Designing a nanobody against 8-oxo-dGTP diphosphatase

The surface this nanobody covers has two main parts: an exposed beta strand and, beside it, a helical stretch where small nonpolar residues give way to longer, charged ones. It belongs to the target, an 8-oxo-dGTP diphosphatase from Lentisphaerota. All structures and binding effects described here are computed predictions, not measurements.

Target sequence: MRKPIINVCGAVIRRGSKILICGRAPGTKLAGYKEFPGGKAEPGETLSECLRREIREELGTEIYTLDTAYQAWVELPDRIFHLHFIRSVIQDGAPEPSPQENQSMEWLETAELDSVNMLPADVGIAKLLAESARKTAES

Starting binder sequence: QVQLVESGGGLVQSGDSLRLSCTASGRLSSLNSVGWYRQAPGKRRELVADITKDGIKIYADSVKGRFTISRDNTKDTVYLQMNSLKPEDTAVYYCNAKSARKSKHYWGKGTQVTVSS

A model of the two together, with the target as the first chain:
Amino acid sequence: MRKPIINVCGAVIRRGSKILICGRAPGTKLAGYKEFPGGKAEPGETLSECLRREIREELGTEIYTLDTAYQAWVELPDRIFHLHFIRSVIQDGAPEPSPQENQSMEWLETAELDSVNMLPADVGIAKLLAESARKTAES
Amino acid sequence: QVQLVESGGGLVQSGDSLRLSCTASGRLSSLNSVGWYRQAPGKRRELVADITKDGIKIYADSVKGRFTISRDNTKDTVYLQMNSLKPEDTAVYYCNAKSARKSKHYWGKGTQVTVSS
Repeated sequence: MRKPIINVCGAVIRRGSKILICGRAPGTKLAGYKEFPGGKAEPGETLSECLRREIREELGTEIYTLDTAYQAWVELPDRIFHLHFIRSVIQDGAPEPSPQENQSMEWLETAELDSVNMLPADVGIAKLLAESARKTAES
Repeated sequence: QVQLVESGGGLVQSGDSLRLSCTASGRLSSLNSVGWYRQAPGKRRELVADITKDGIKIYADSVKGRFTISRDNTKDTVYLQMNSLKPEDTAVYYCNAKSARKSKHYWGKGTQVTVSS
């Protein structure tokens, strides 16, 4: 029997040289890790619908989605997560993002993301974005 | 300081398999994760596969279903089994480890994998 595959979306939200990064609440499992905001798709949702819903719930704001910047696969004992990291933009006139679920929220320098304690599944995109930002700054 | 030594690279033909090994100085089980990155000429270094100390496996989309990462803590070694190799898999493959503290990354020197058509 093949493991079920669950789609998970994460938002890549830029503001100038910075990217919006969240962190798990103190005292929870994985406390101290940083992550791109997002979550699991519900049955029948597109990835865009999933991401817009998660951002409203977690950050109290409205985005629109662009293209998928990065994909990864996480194999667990009983399931597989297919991660989709999607470039997203906060809509003009939407409220400033603010934590709604007791998580931390920071605008972090993209060029330094690879020195942030990201969740294991988020490390690959963090390194890719950081390296790209440093290469652009050098040119 | 952790040192990582890769082995198993080489020149193969499209469709072949290779197995890479990365041996860590010190206890592999104390590292938060160990995995593989690759860099082809003119391209950015990209994640290939990673395995956490809890045994969770992470794969890039481009290798899912073809590559398998595994770990043997008794030998302090992480393996990358690469099946159905394609010319686009040609790169220097680097072992990378992340410590449990401070998000510090350690890198091996790399091993060349070349896949000819």

Numbering runs sequentially along each chain and follows no antibody scheme. In the starting model, the binder's second recognition loop, CDR2, pairs backbone to backbone with the target strand at Trp73 and Glu75. Binder framework residues Tyr37, Arg44 and Leu47 lie against the helix, and the third loop, CDR3, reaches target Asn117 and Lys127. Each design is made from, and compared with, the best sequence so far, called the parent sequence.

The first design puts aspartate in place of binder His105, a CDR3 residue that rests against target Lys127 and hydrogen-bonds to it. Predicted binding of the target improves. Asp105 forms a salt bridge with the lysine, and pairing opposite charges probably outweighs the accompanying loss of a hydrogen bond from binder Lys98 to target Asn117. This design becomes the parent sequence.

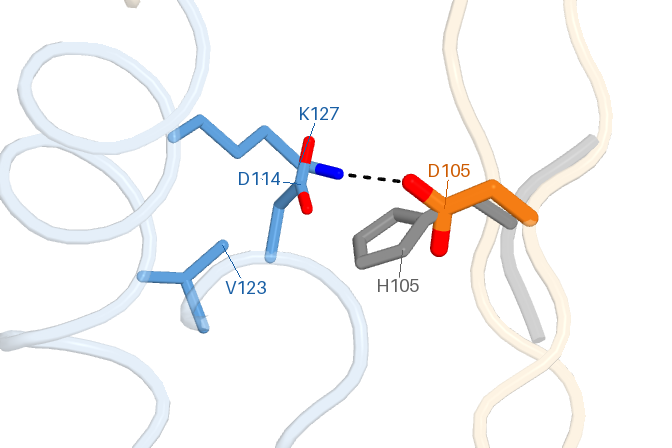
Aspartate (orange) in place of binder His105 (gray), with target Asp114, Val123 and Lys127 (blue). Each close-up shows one of several predicted models, with close polar atoms joined by dashes; the discussion ignores those that don't recur across predictions.

Next comes isoleucine in place of Leu28, in the binder's CDR1 loop, where the leucine makes no lasting contact with the target. Binding, as modelled, is essentially unchanged. The isoleucine makes none either, so the interface has little reason to respond. Leu28 stays.

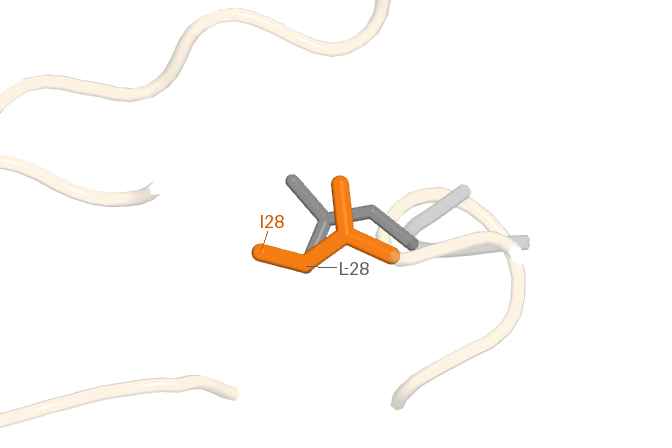
Isoleucine in place of binder Leu28, with no target residue near enough to draw.

One design combines phenylalanine in place of binder Thr52, which lies against target Pro120, with glycine in place of Ser103, which in the parent sequence only grazes target Ser115. The predicted interaction loses strength. Phe52 still meets Pro120, while Gly103 has no stable contact. The ring may be too bulky for the site, or glycine may make CDR3 too flexible; the two effects cannot be separated, and neither mutation is kept.

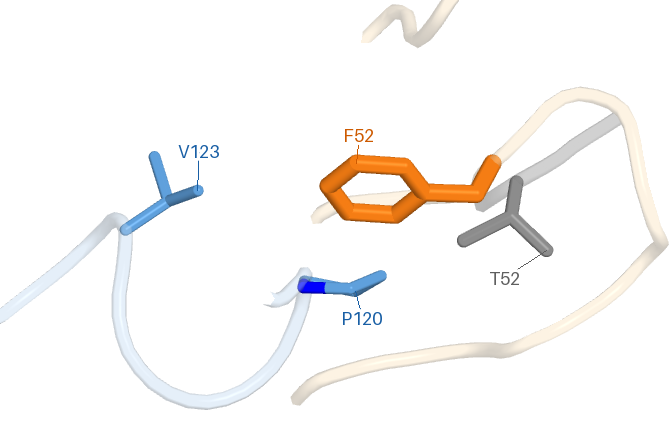
Phenylalanine in place of binder Thr52, with target Pro120 and Val123.

Leucine in place of binder Ser103 changes only the residue that grazes target Ser115. The binder's computed hold is neither tighter nor looser. Leu103 finds no steady partner, suggesting that the serine's light touch is worth little. The parent sequence stands.

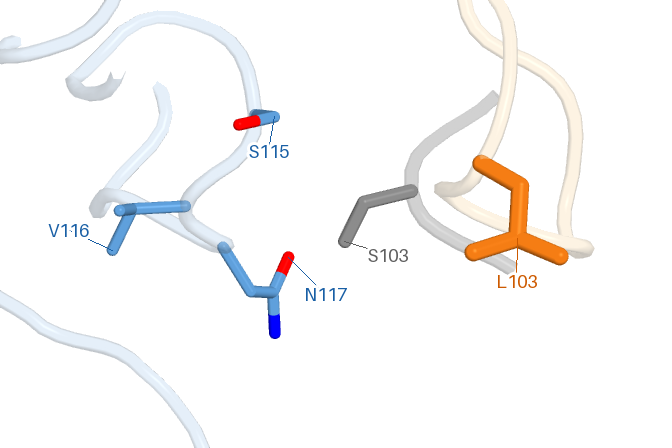
Leucine in place of binder Ser103, with target Ser115, Val116 and Asn117.

In CDR2, the binder receives isoleucine in place of Lys57 and histidine in place of Tyr59. The old residues make backbone hydrogen bonds with target Glu75 and Trp73, respectively. This is predicted to be a far poorer binder than the parent sequence, and it is dropped. The model cannot place it reliably, so there are no new contacts to read. Side chains influence how a backbone sits, and one or both mutations may disturb the strand pairing.

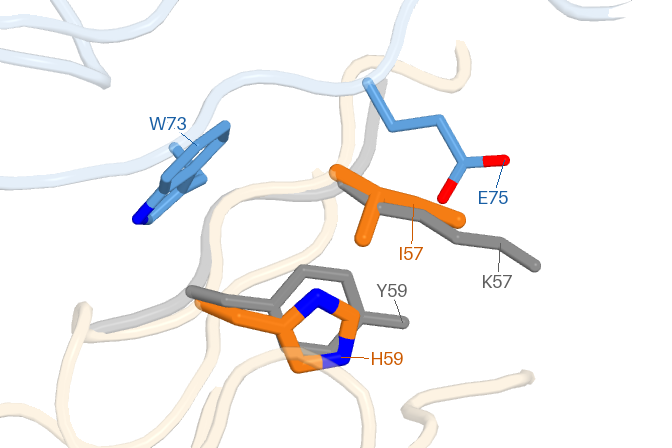
Isoleucine and histidine in place of binder Lys57 and Tyr59, laid onto the parent's pose, with target Trp73 and Glu75.

A neighbouring design has leucine in place of binder Ile56, which leans on target Leu76, and glutamine in place of Lys57, the backbone partner of target Glu75. Predicted binding deteriorates sharply. Again no trustworthy arrangement emerges, and both mutations are discarded. This design and the previous one both remove Lys57, whose positive charge may be useful near Glu75, but neither changes it alone.

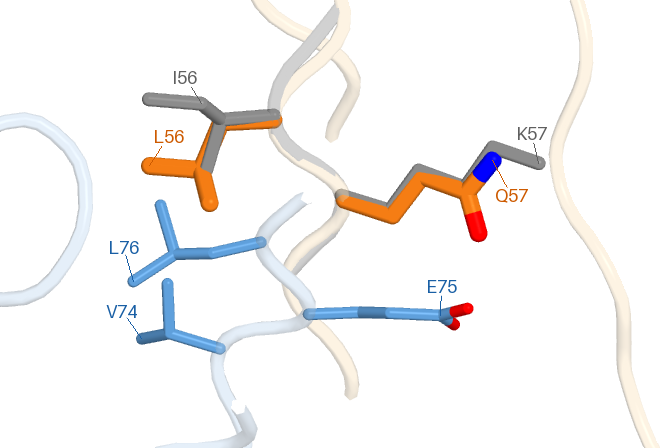
Leucine and glutamine in place of binder Ile56 and Lys57, laid onto the parent's pose, with target Val74, Glu75 and Leu76.

Back in CDR3, arginine goes in place of binder Lys98 and serine in place of Arg101. Neither old residue steadily touches the target in the parent sequence. Binding, by prediction, is improved. Arg98 lies against target Val123, while Ser101 has no regular partner. Arginine's longer reach to the helix is a plausible cause, although removing the charge at 101 could also contribute. Both mutations join Asp105 in the parent sequence.

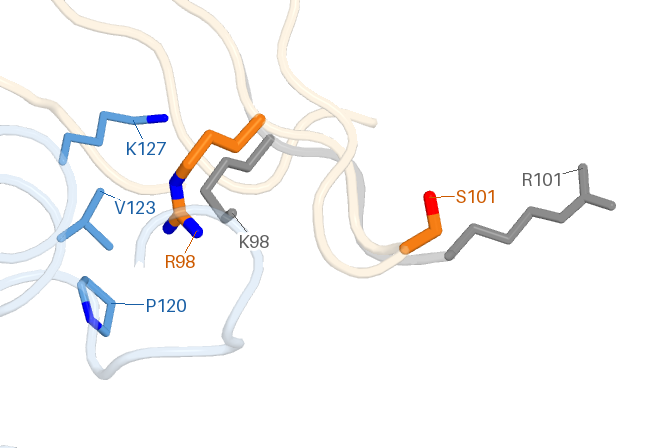
Arginine and serine in place of binder Lys98 and Arg101, with target Pro120, Val123 and Lys127.

The next design places valine in place of binder Ile58, which nestles among target Val74, Pro120 and Ala121, and threonine in place of Ser103, now without a steady contact. The modelled interaction keeps about the strength of the parent sequence. Val58 retains Pro120 and Ala121 but lets go of Val74, and Thr103 brushes target Ser115. A smaller branched side chain seems tolerable at 58, at least in this pairing, but neither mutation is adopted.

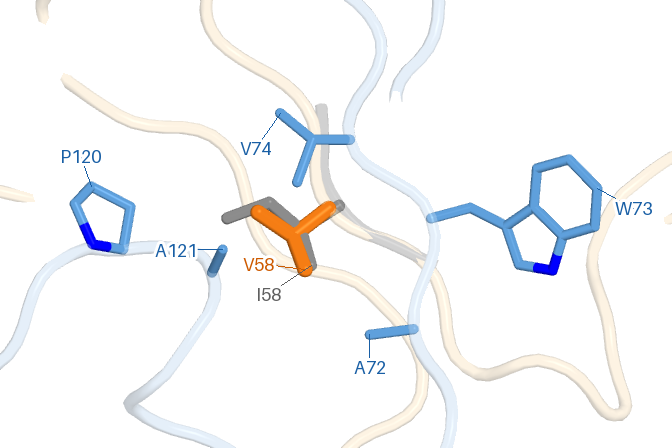
Valine in place of binder Ile58, with target Val74, Pro120 and Ala121 among the residues drawn.

Aspartate in place of binder Asn96 comes together with glutamine in place of Asp105. Asn96 lightly touches target Lys127, the salt-bridge partner of Asp105. The predicted hold on the target is looser. Asp96 makes no stable contact, Gln105 only skims the lysine, and a salt bridge that the parent sequence makes between binder Arg45 and target Glu131 also disappears. A negative charge at 96 apparently cannot stand in for one at 105. The design is set aside.

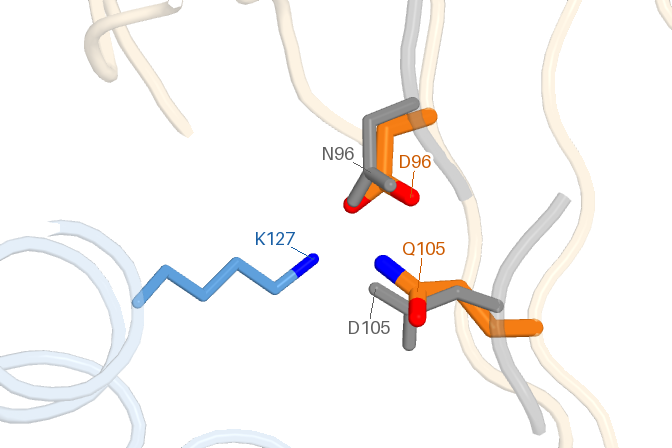
Aspartate and glutamine in place of binder Asn96 and Asp105, with target Lys127.

Another design has methionine in place of binder Ile58, which contacts target Val74, Pro120 and Ala121, and phenylalanine in place of Tyr59, which pairs with the backbone of target Trp73. It is expected to be a poorer binder than the parent sequence. All of those contacts persist, so they do not explain the decline. Methionine's flexibility or the missing tyrosine hydroxyl might be responsible. Ile58 and Tyr59 remain.

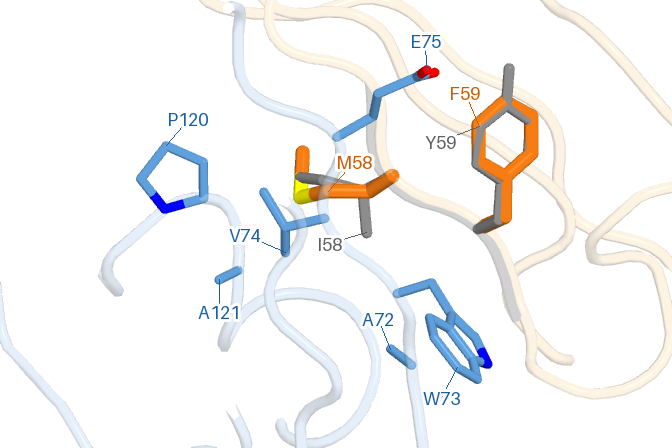
Methionine and phenylalanine in place of binder Ile58 and Tyr59, with target Ala72 through Glu75, Pro120 and Ala121.

Asparagine in place of binder Lys102 alters a CDR3 residue that just reaches target Ser115. Computed binding remains comparable. Asn102 hydrogen-bonds to the backbone of target Val116 and sits against both Val116 and Asn117. Added contacts need not bring a net gain, perhaps because polar groups give up water to make them. The mutation is not carried forward.

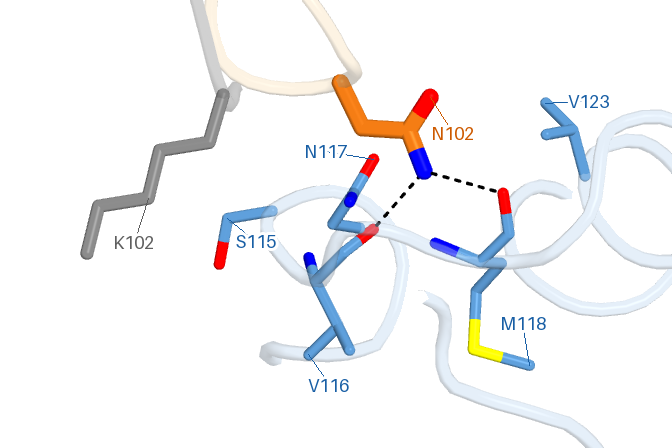
Asparagine in place of binder Lys102, with target Ser115 through Met118 and Val123.

Isoleucine in place of binder Leu28 returns, this time with aspartate in place of Asn32. Although Asn32 hydrogen-bonds to target Tyr33 in the starting model, neither CDR1 residue has a lasting contact in the parent sequence. Predicted binding is about the same. The new residues do not engage the target either, which suggests that these positions contribute little. The parent sequence is retained.

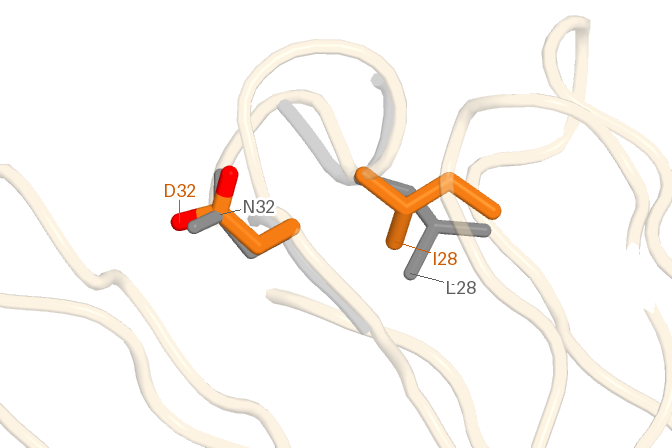
Isoleucine and aspartate in place of binder Leu28 and Asn32, with no target residue near enough to draw.

Lysine in place of binder Ser103 adds a positive charge where the serine has no steady partner. The interaction is predicted to keep its strength. Lys103 likewise finds nothing to hold and probably remains in contact with water. Ser103 stays.

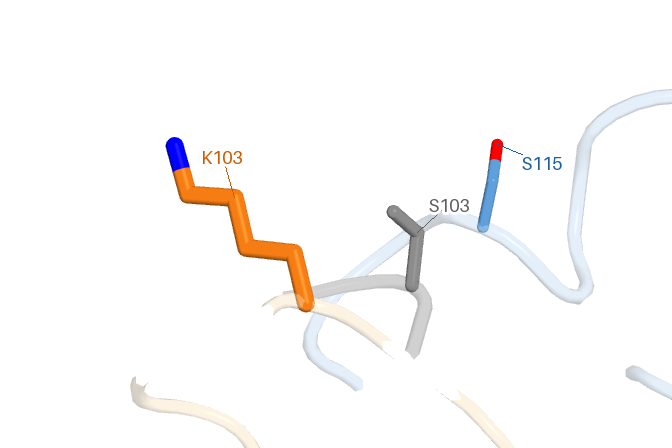
Lysine in place of binder Ser103, with target Ser115.

Valine in place of binder Tyr59, the backbone partner of target Trp73, is paired with arginine in place of the unengaged Ser103. The modelled hold becomes much looser. No dependable placement of the binder is found, and the design is dropped. Since position 103 accepts lysine, suspicion falls mainly on losing the aromatic ring at 59, though an effect of arginine is not excluded.

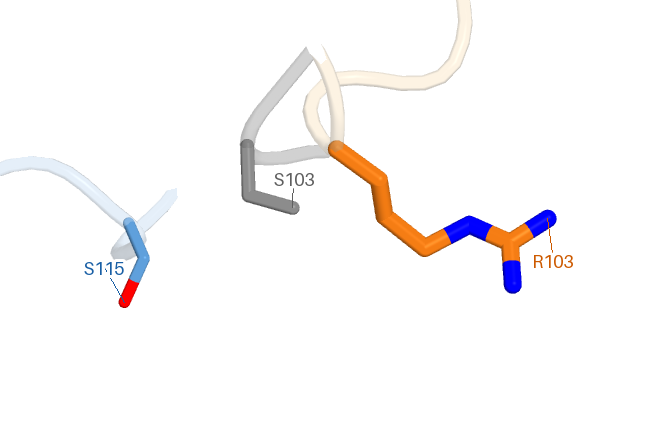
Arginine in place of binder Ser103, laid onto the parent's pose, with target Ser115.

The binder next takes asparagine in place of Ser103, which has no stable contact, and isoleucine in place of Asp105, which pairs with target Lys127. The prediction is a poorer binder than the parent sequence. Asn103 stays unengaged, Ile105 merely grazes target Asp114, and the salt bridges to target Lys127 and Glu131 are gone. A nonpolar side chain cannot answer the lysine's charge, making position 105 the likelier cause. Neither mutation is kept.

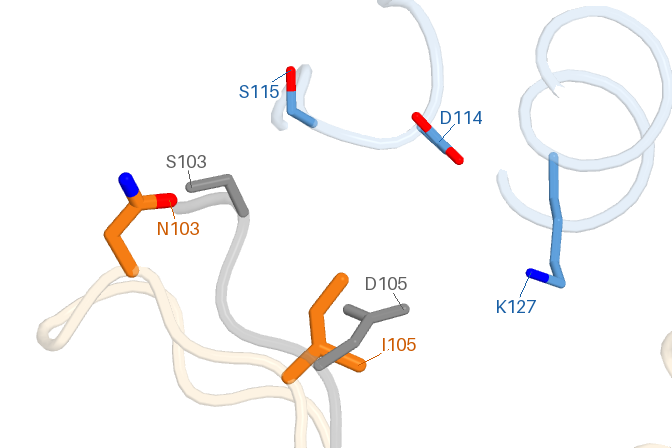
Asparagine and isoleucine in place of binder Ser103 and Asp105, with target Asp114, Ser115 and Lys127.

Lysine in place of binder Tyr59 and glycine in place of Arg98 affect both parts of the site, since the tyrosine pairs with target Trp73 and the arginine rests on target Val123. Predicted binding deteriorates greatly. The variant has no reliable bound arrangement and is discarded. Disturbed strand pairing, lost packing on the helix or a floppier CDR3 could each play a part.

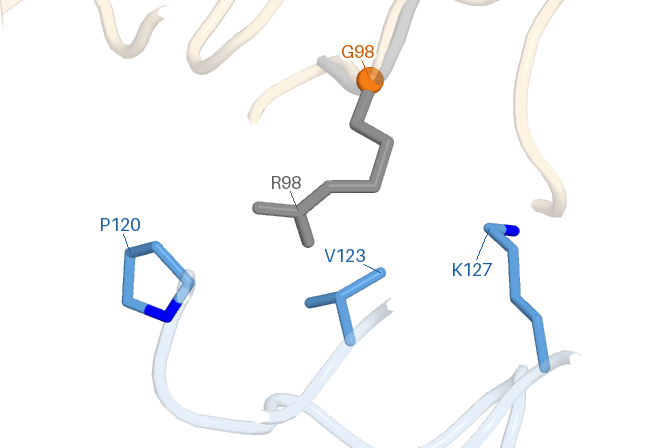
Glycine in place of binder Arg98, laid onto the parent's pose, with target Pro120, Val123 and Lys127.

Aspartate in place of binder Asn96, which lightly touches target Lys127, now appears alone, with Asp105 still present. Binding, as computed, is greatly reduced. Asp96 gains no steady contact, and the salt bridges from binder Asp105 to target Lys127 and from binder Arg45 to target Glu131 are lost. Nearby aspartates may repel each other and unsettle this region, which would fit the milder decline when Asp96 is accompanied by neutral Gln105. Asn96 stays.

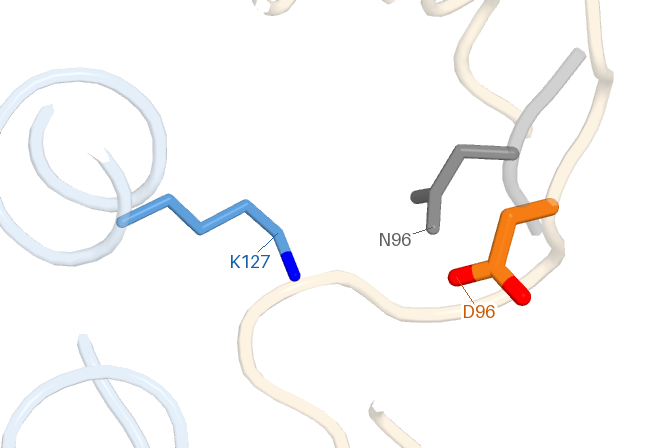
Aspartate in place of binder Asn96, with target Lys127.

The best design overall carries aspartate in place of His105, arginine in place of Lys98 and serine in place of Arg101. It is predicted to bind far better than the starting nanobody, and its interface is modelled with confidence.

Final binder sequence: QVQLVESGGGLVQSGDSLRLSCTASGRLSSLNSVGWYRQAPGKRRELVADITKDGIKIYADSVKGRFTISRDNTKDTVYLQMNSLKPEDTAVYYCNARSASKSKDYWGKGTQVTVSS

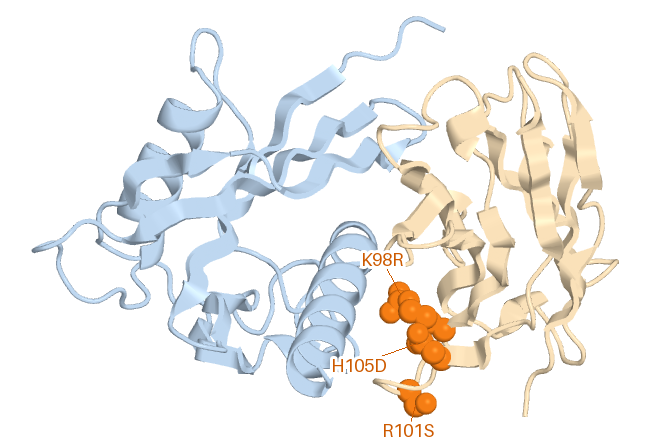
The final complex, with the target in pale blue, the binder in pale orange and side chains that differ from the start as orange spheres.

Along the target strand, the predictions favor keeping the binder's CDR2 intact: Ile56 against target Leu76, Lys57 and Tyr59 paired with the target backbone, and a branched nonpolar residue at 58 over target Pro120 and Ala121. Every design that replaces Thr52, Ile56, Lys57 or Tyr59 fares worse in prediction, though each carries a second mutation. The framework adds contacts that no mutation tests directly, with Asp61 and Lys64 at target Trp73 and Tyr37, Arg44, Arg45 and Leu47 along the helix.

At the helix, the predictions favor a negative side chain at binder position 105 facing target Lys127, with Arg45 paired to target Glu131. They also favor Arg98 against target Val123, a benefit seen only together with Ser101. The substitutions tried at binder positions 28, 32, 102 and 103 offer no predicted gain. The changes to avoid are those that disturb the CDR2 strand, remove the negative charge at 105 or add another at 96.